A phenylalanine on a short strand, with a proline-bearing helix just beyond it, marks the site studied here on a YbaB/EbfC family nucleoid-associated protein from Amycolatopsis. The binder is a 92-residue minibinder that lays its sheet against this strand and helix. Structures and binding effects alike come from a prediction model's assessment of the interface, and none is measured.

Target sequence: MTGYGERLAAIRASAADGGVTVVVDLHGALVDLRFERRALTRSPHELAELIRRLAAEAGTDALQQGQEVLGDLLPSGSAEQPEARSRHAEPDSLLPATWAT

Starting binder sequence: SPEEEALEALKRLREELIDFLRKRFPNARIRIRPASAIEASFSLVREDGRSFFIAIASLPSGGQAILVFNNGALSAAPFERPEDFKRYISQQ

This is the structural model for those sequences.
């Protein structure tokens, strides 16, 4: 049962700045947070905003990792490029666009 | 020592918040993270799937701030009083 769901659930991404390190999962949810003392020279509002920004940055990375996992699901080197040709081919909103070719 | 007092204060506050949350959301899953003299945290996953990460930071002024995140997004302005956190989280 080591399938794609388990690999997606294991995704972790991190970002760090100003003495704060955050780790998020694929959903962007915080799974870890570390402060160095220099982070605490900020007000609580500044600290919260810094954490929010880092979580967003880490979340982007996590999504890219998720795309890599899903790329392993699709055959490599074939039909993976129709997205570029069909990114505005949505006159038919019924198609399952994520897998469409 | 000041480090030990700070660690104790953070752990006491976290325990107070967790005790409250276990009574308010008895079926929620709580995961506790290791604490330090400057921060303590835990996560809460409610029965309906809503997920929160709660961080407590020591302030240079000598108090603590409680930060609440829902899936990485800041859920509310930071709280400095436990009662304000308890009121807020109970309404989520």
């Amino acid at each position: 049962m080591t399938g794609y769901g388990e690999r997606l659930a294991a995704i972790r991404a991190s970002a760090a700045d100003g003495g704060v390190t955050v780790v998020v999962d694929l959903h962007g949810a915080l799974v870890d947070l570390r402060f160095e003392r220099r982070a605490l020279t900020r007000s609580p509002h500044e600290l919260a905003e810094l954490i929010r920004r880092l979580a967003a940055e880490a979340g982007t990375d996590a999504l890219q990792q998720g795309q890599e996992v899903l790329g392993d699901l699709l055959p490599s080197g074939s039909a993976e490029q129709p997205e570029a040709r069909s990114r505005h081919a949505e006159p038919d909103s019924l198609l399952p666009a994520t897998w469409a070719t | 020592s000041p480090e030990e007092e700070a660690l104790e204060a953070l752990k006491r506050l976290r325990e107070e918040l967790i005790d409250f949350l276990r009574k308010r959301f008895p079926n929620a899953r709580i995961r506790i993270r290791p604490a330090s003299a400057i921060e303590a945290s835990f996560s809460l996953v409610r029965e309906d799937g809503r997920s929160f990460f709660i961080a407590i930071a020591s302030l240079p002024s000598g108090g603590q701030a409680i930060l609440v995140f829902n899936n990485g997004a800041l859920s509310a302005a930071p709280f400095e009083r436990p009662e304000d956190f308890k009121r807020y989280i109970s309404q989520q």

Each round is compared with the working design, the best so far. Swaps always refer to the binder.

Round 1 pairs Ile38Ala with Ala65Glu. Loop residue Ile38 rests on target Phe35, Glu36, Arg37 and Leu40, and Ala65, in strand 4, meets target Pro44. Computed binding goes down sharply. Ala38 only grazes Phe35 and Leu40, while Glu65 stays on Pro44. Lost hydrophobic cover and a charge beside the proline ring could both contribute.

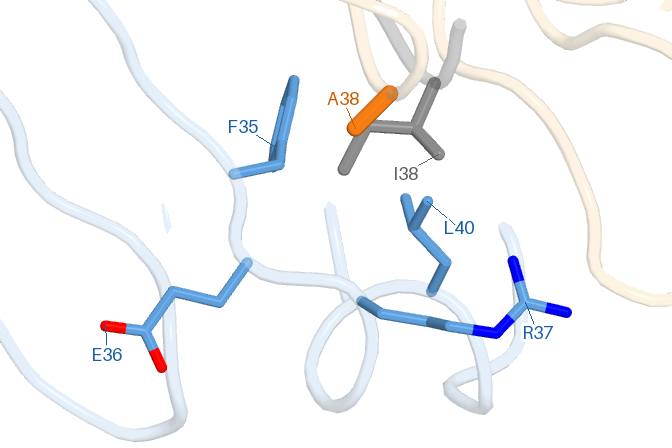
Ile38Ala near target Phe35, Glu36, Arg37 and Leu40, with the old side chain gray, the new one orange and target residues blue. Each close-up shows one of several predicted models, with close polar atoms joined by dashes; only those that persist from model to model count as bonds in the text.

Round 2 tests Ser58Lys and Asn71Gly. Ser58, in strand 3, brushes target Leu40, and loop residue Asn71 brushes target His27, Gly28 and Ala29. The pair is predicted to be beneficial and enters the working design. Lys58 remains peripheral and Gly71 has no steady contact, but binder Arg33 gains a hydrogen bond to the target Val31 backbone, and binder Ala76 and Pro78 replace Leu74 on target Ala48. The benefit may be indirect, through a small resettling of the sheet.

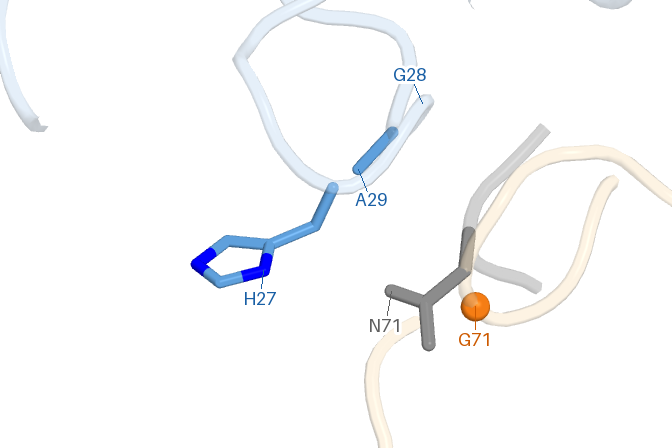
Asn71Gly beside target His27, Gly28 and Ala29.

Round 3 introduces Phe53Asp and Ala73Met. Phe53, in strand 3, covers target Leu30, Val31 and Leu33, while loop residue Ala73 lightly meets target Gly28, Arg52 and Ala55. The variant ranks far worse, and the model cannot place it with confidence. A carboxylate facing this nonpolar patch is the likelier cause, since burying it would cost hydration, although Met73 may contribute.

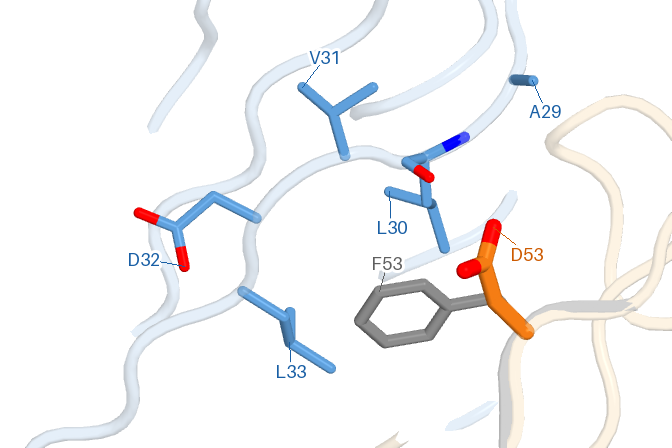
Phe53Asp, laid onto the earlier pose, with target Ala29 through Leu33.

Round 4 combines Arg33Leu and Pro60Met. Arg33, in strand 1, forms a salt bridge with target Asp32 and a hydrogen bond to the Val31 backbone, and loop residue Pro60 lies on target Leu40. Computed binding goes up, and both swaps are kept. Leu33 leans on Asp32, and binder Arg31 takes over the bond to Val31. Met60 contacts target Leu40 and Thr41 and makes a backbone-to-backbone hydrogen bond with Leu40. Proline has no amide hydrogen to donate, so replacing it plausibly helps, though the swaps are not tested apart.

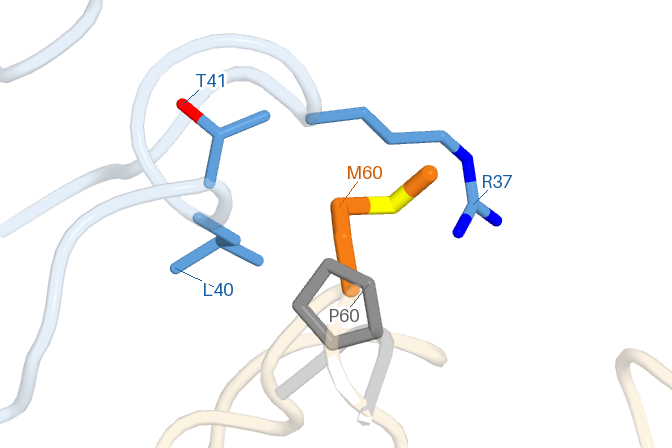
Pro60Met with target Arg37, Leu40 and Thr41.

Round 5 makes Glu3Ala and Glu80Arg. Glu3, in helix 1, forms a salt bridge with target Arg37, and loop residue Glu80 sits against target Pro44. The predicted effect is strongly negative. Ala3 loses the bridge, Arg80 scarcely reaches Pro44, and binder Leu67 and Pro78 leave target Pro44 and Ala48, respectively. Both swaps remove negative charge, which may be unfavorable near the target's arginines.

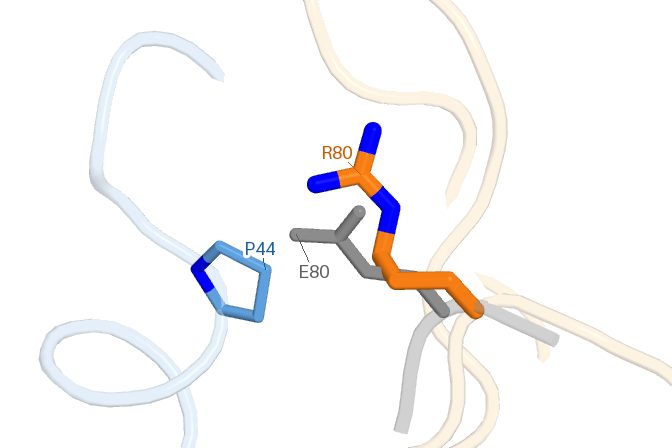
Glu80Arg beside target Pro44.

Round 6 tries Leu67Lys and Phe79Leu. Leu67, in strand 4, contacts target Pro44, which Phe79, in strand 5, only skims. The variant is far inferior by the score and has no reliable pose. Lysine probably sits poorly against the nonpolar helix face, and losing Phe79 could also disturb the binder's own packing.

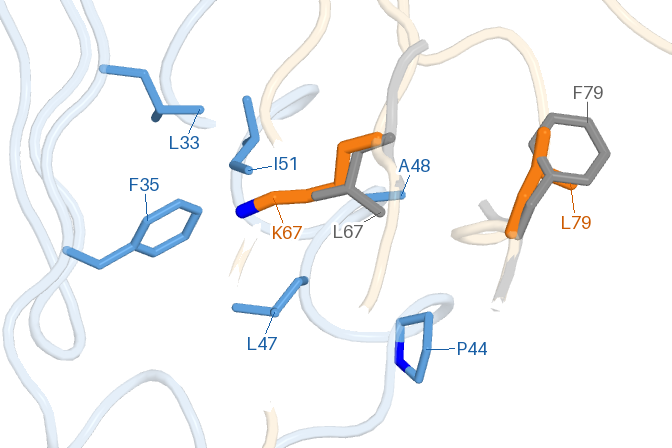
Leu67Lys and Phe79Leu, laid onto the earlier pose, with target Leu33, Phe35, Pro44, Leu47, Ala48 and Ile51.

Round 7 couples Glu39Arg with Glu80Arg. Glu39, in strand 2, lies against target Phe35, and Glu80 against target Pro44. Computed binding falls steeply. Arg39 contacts target Leu33 and Phe35 and hydrogen bonds to the Leu33 backbone, but the losses along the helix seen in round 5 recur. Their repetition casts suspicion on Arg80 without clearing Arg39.

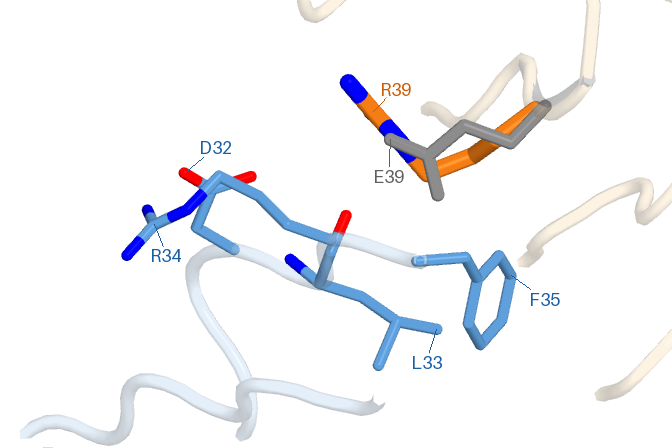
Glu39Arg with target Asp32, Leu33, Arg34 and Phe35.

Round 8 brings in Glu39Ser and Phe53Met. Glu39 touches target Phe35, and Phe53 now spans target Leu30 through Leu33. The pair is predicted to be neutral and is not adopted. Ser39 still meets Phe35, joined by binder Ala55, while Met53 covers only Leu30 and Val31. Methionine apparently preserves enough nonpolar surface for this patch.

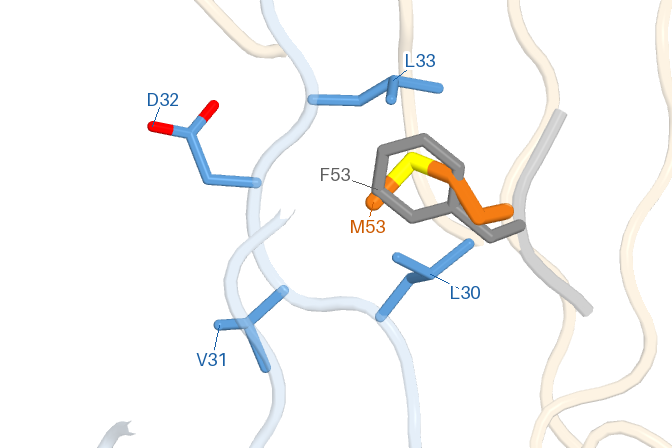
Phe53Met over target Leu30, Val31, Asp32 and Leu33.

Round 9 examines Leu33Glu and Gln64Asn. Binder Leu33 rests on target Asp32, and Gln64, in strand 4, grazes target Pro44. The variant is predicted to be strongly deleterious. Glu33 places a negative charge near Asp32, Asn64 makes no steady contact, and binder Arg31 loses its bond to target Val31. Repulsion between the carboxylates is a reasonable explanation, though binder Leu67 and Glu80 also slip off Pro44.

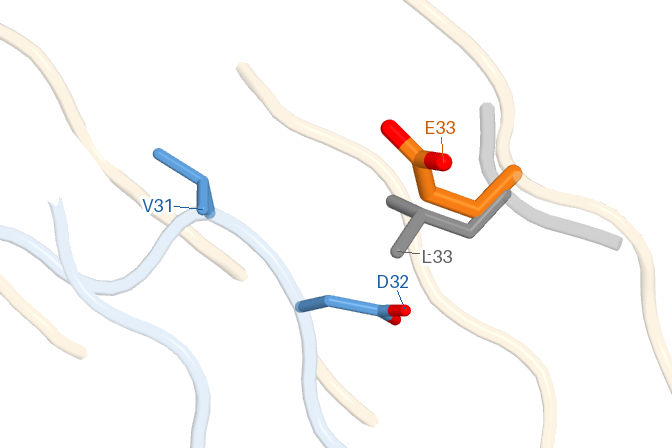
Leu33Glu near target Val31 and Asp32.

Round 10 installs Ala65Trp and Leu67Trp, at strand 4 positions that both contact target Pro44. Computed binding is essentially unchanged, so the working design stands. Trp65 stays on Pro44, while Trp67 spreads across target Phe35, Pro44, Leu47 and Ala48 and hydrogen bonds to the Pro44 backbone. Binder Pro78 and Glu80 lose helix contacts, however. The surface seems to accept bulky nonpolar groups, with gains offset by losses nearby.

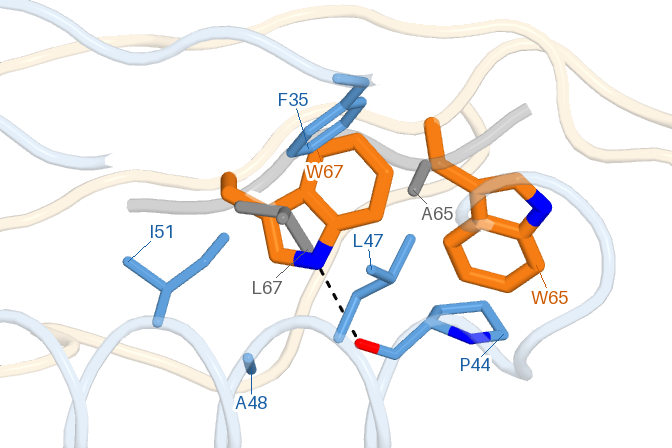
Leu67Trp and Ala65Trp with target Phe35, Pro44, Leu47, Ala48 and Ile51.

Round 11 joins Glu39Ile to Ala55Met. Glu39 contacts target Phe35, and Ala55, in strand 3, just reaches target Leu33. The design ranks much worse. The pose shifts, taking Ile39 to target Leu30 and Val31 and Met55 to Leu30, and binder Arg31 and Leu33 lose their hold on the target strand. The added nonpolar bulk may not fit the original alignment.

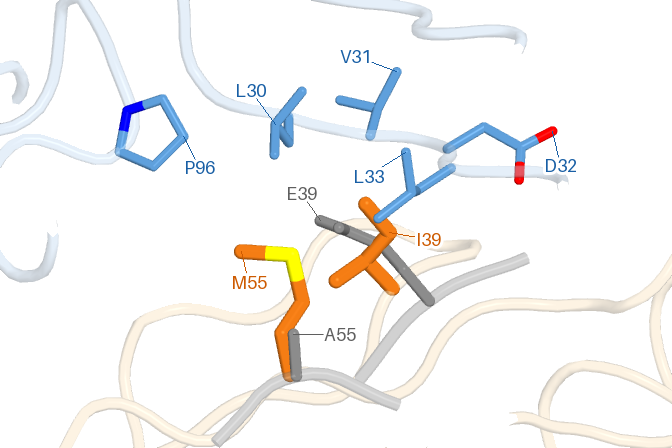
Glu39Ile and Ala55Met, with the old binder laid onto the new pose, near target Leu30 through Leu33 and Pro96.

Round 12 applies Phe53Tyr and Gly71Met. Phe53 covers target Leu30 through Leu33, and Gly71 is at the fringe of target Ala29. The score stays about level, and neither swap is retained. Tyr53 keeps most of the ring's contacts and hydrogen bonds to the target Leu33 backbone, while Met71 settles on Ala29 and Leu30. These gains may be canceled as binder Arg31 and Leu33 disengage from target Val31 and Asp32.

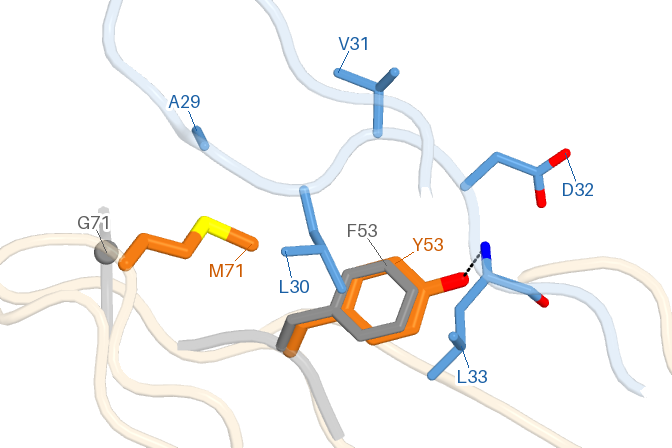
Phe53Tyr and Gly71Met with target Ala29 through Leu33.

Round 13 sets Glu39Ser alongside Glu80Tyr, replacing residues that touch target Phe35 and Pro44, respectively. The predicted effect is negative. Both new side chains keep those partners, but binder Ala57 leaves target Phe35, and Leu67 and Pro78 again lose helix contacts. Because Ser39 appears in a neutral pair in round 8, losing Glu80 is the more probable cause.

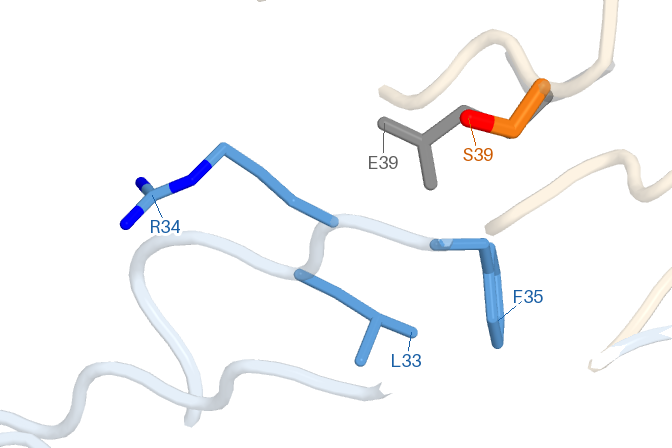
Glu39Ser beside target Leu33, Arg34 and Phe35.

Round 14 tests Ala57Asn and Phe79Tyr. Ala57, in strand 3, sits on target Phe35, and Phe79 skims target Pro44. Computed binding drops markedly. Asn57 meets target Phe35 and Leu40, Tyr79 has no steady contact, and binder Leu67, Pro78 and Glu80 lose helix contacts. A polar amide between hydrophobic residues may be costly, though a change at Phe79 also accompanies the decline in round 6.

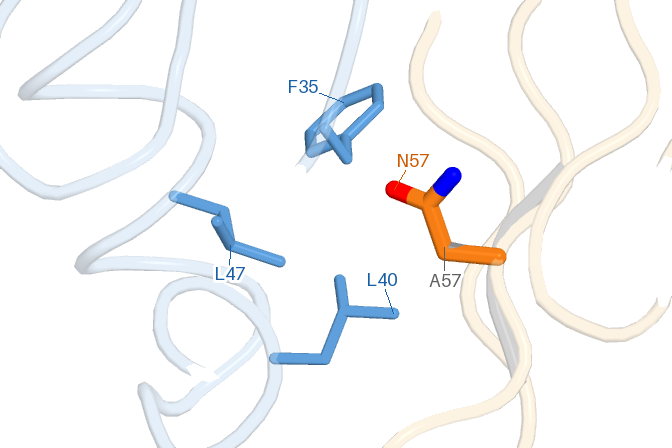
Ala57Asn, with the old binder laid onto the new pose, near target Phe35, Leu40 and Leu47.

Round 15 pairs Glu39Gln with Leu74Gly. Glu39 lies against target Phe35, and Leu74, in strand 5, hydrogen bonds through its backbone to target Arg52. The variant is superior by the score and becomes the working design. Gln39 stays on Phe35 and bonds to the backbones of target Leu33 and Phe35, while Gly74 only brushes Arg52. Binder Leu67 moves from target Pro44 to Phe35, Ala48 and Ile51. An amide can both donate and accept hydrogen bonds, which suits an exposed strand edge, but the removal of Leu74 may share the credit.

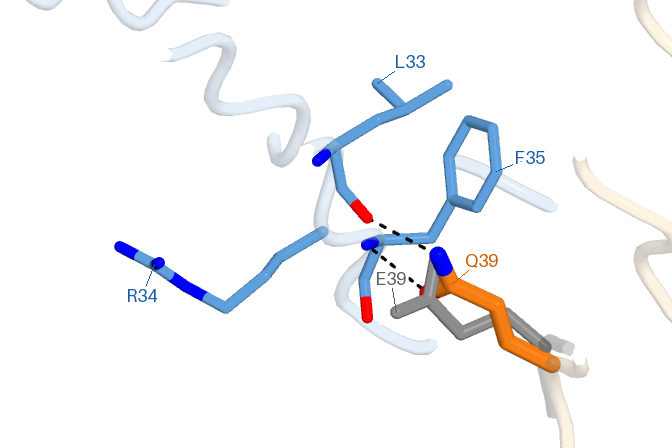
Glu39Gln with target Leu33, Arg34 and Phe35.

Round 16 makes Leu33Tyr and Gln39Phe. Binder Leu33 rests on target Asp32, and Gln39 bonds to the backbones of target Leu33 and Phe35. The pair is predicted to be strongly deleterious. Tyr33 has no steady contact, Phe39 touches target Leu33 and Phe35 without hydrogen bonding, and binder Arg31 and Phe53 lose contacts along the strand. Aromatic packing seems a poor substitute for the polar links.

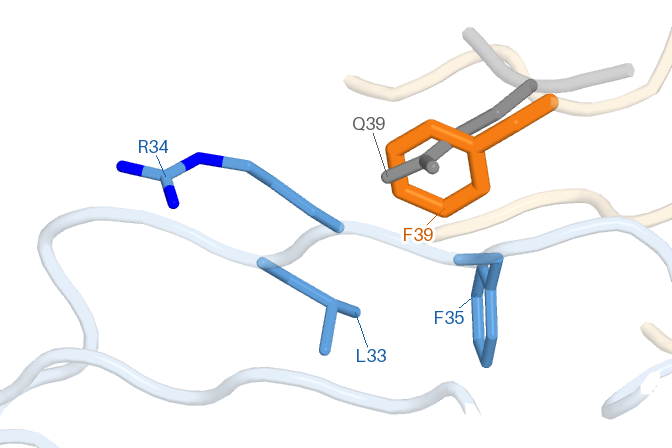
Gln39Phe with target Leu33, Arg34 and Phe35.

The best design overall is that of round 15, carrying Arg33Leu, Glu39Gln, Ser58Lys, Pro60Met, Asn71Gly and Leu74Gly. It ranks far better than the start, and its predicted interface is confident.

Final binder sequence: SPEEEALEALKRLREELIDFLRKRFPNARIRILPASAIQASFSLVREDGRSFFIAIAKLMSGGQAILVFNGGAGSAAPFERPEDFKRYISQQ

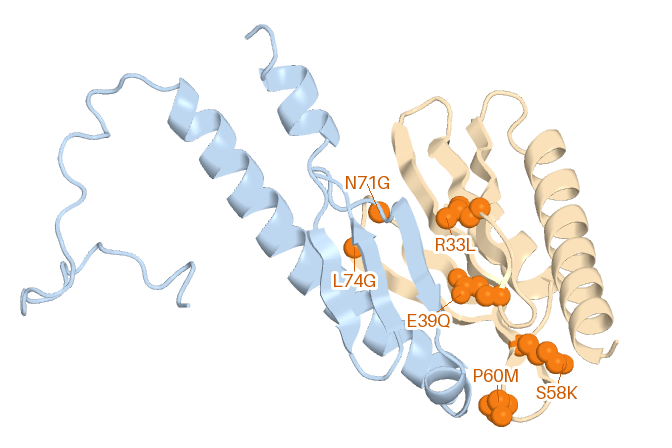
The final complex, with the target pale blue, the binder pale orange and side chains that differ from the start as orange spheres.

The predictions favor a nonpolar center bordered by hydrogen bonds to the target backbone, although the paired swaps leave each residue's share uncertain. In the center, binder position 53 suits phenylalanine, methionine or tyrosine over target Leu30 through Leu33, and position 67 suits leucine or tryptophan between target Phe35 and the helix. Binder Ile38 against target Leu40 and a small Ala57 against Phe35 are worth retaining. At the border, the favored arrangement has Gln39 bonding to target Leu33 and Phe35, Arg31 to target Val31, and Met60 to target Leu40, with Leu33 beside target Asp32 and Glu80 beside target Pro44.

The predictions disfavor designs that put charge at binder positions 53, 65 or 67, an acid opposite target Asp32, or a bulky hydrophobe at position 39, as well as those that replace binder Phe79 or Glu80. Extra contact alone does not reliably raise computed binding, since it often comes with losses elsewhere.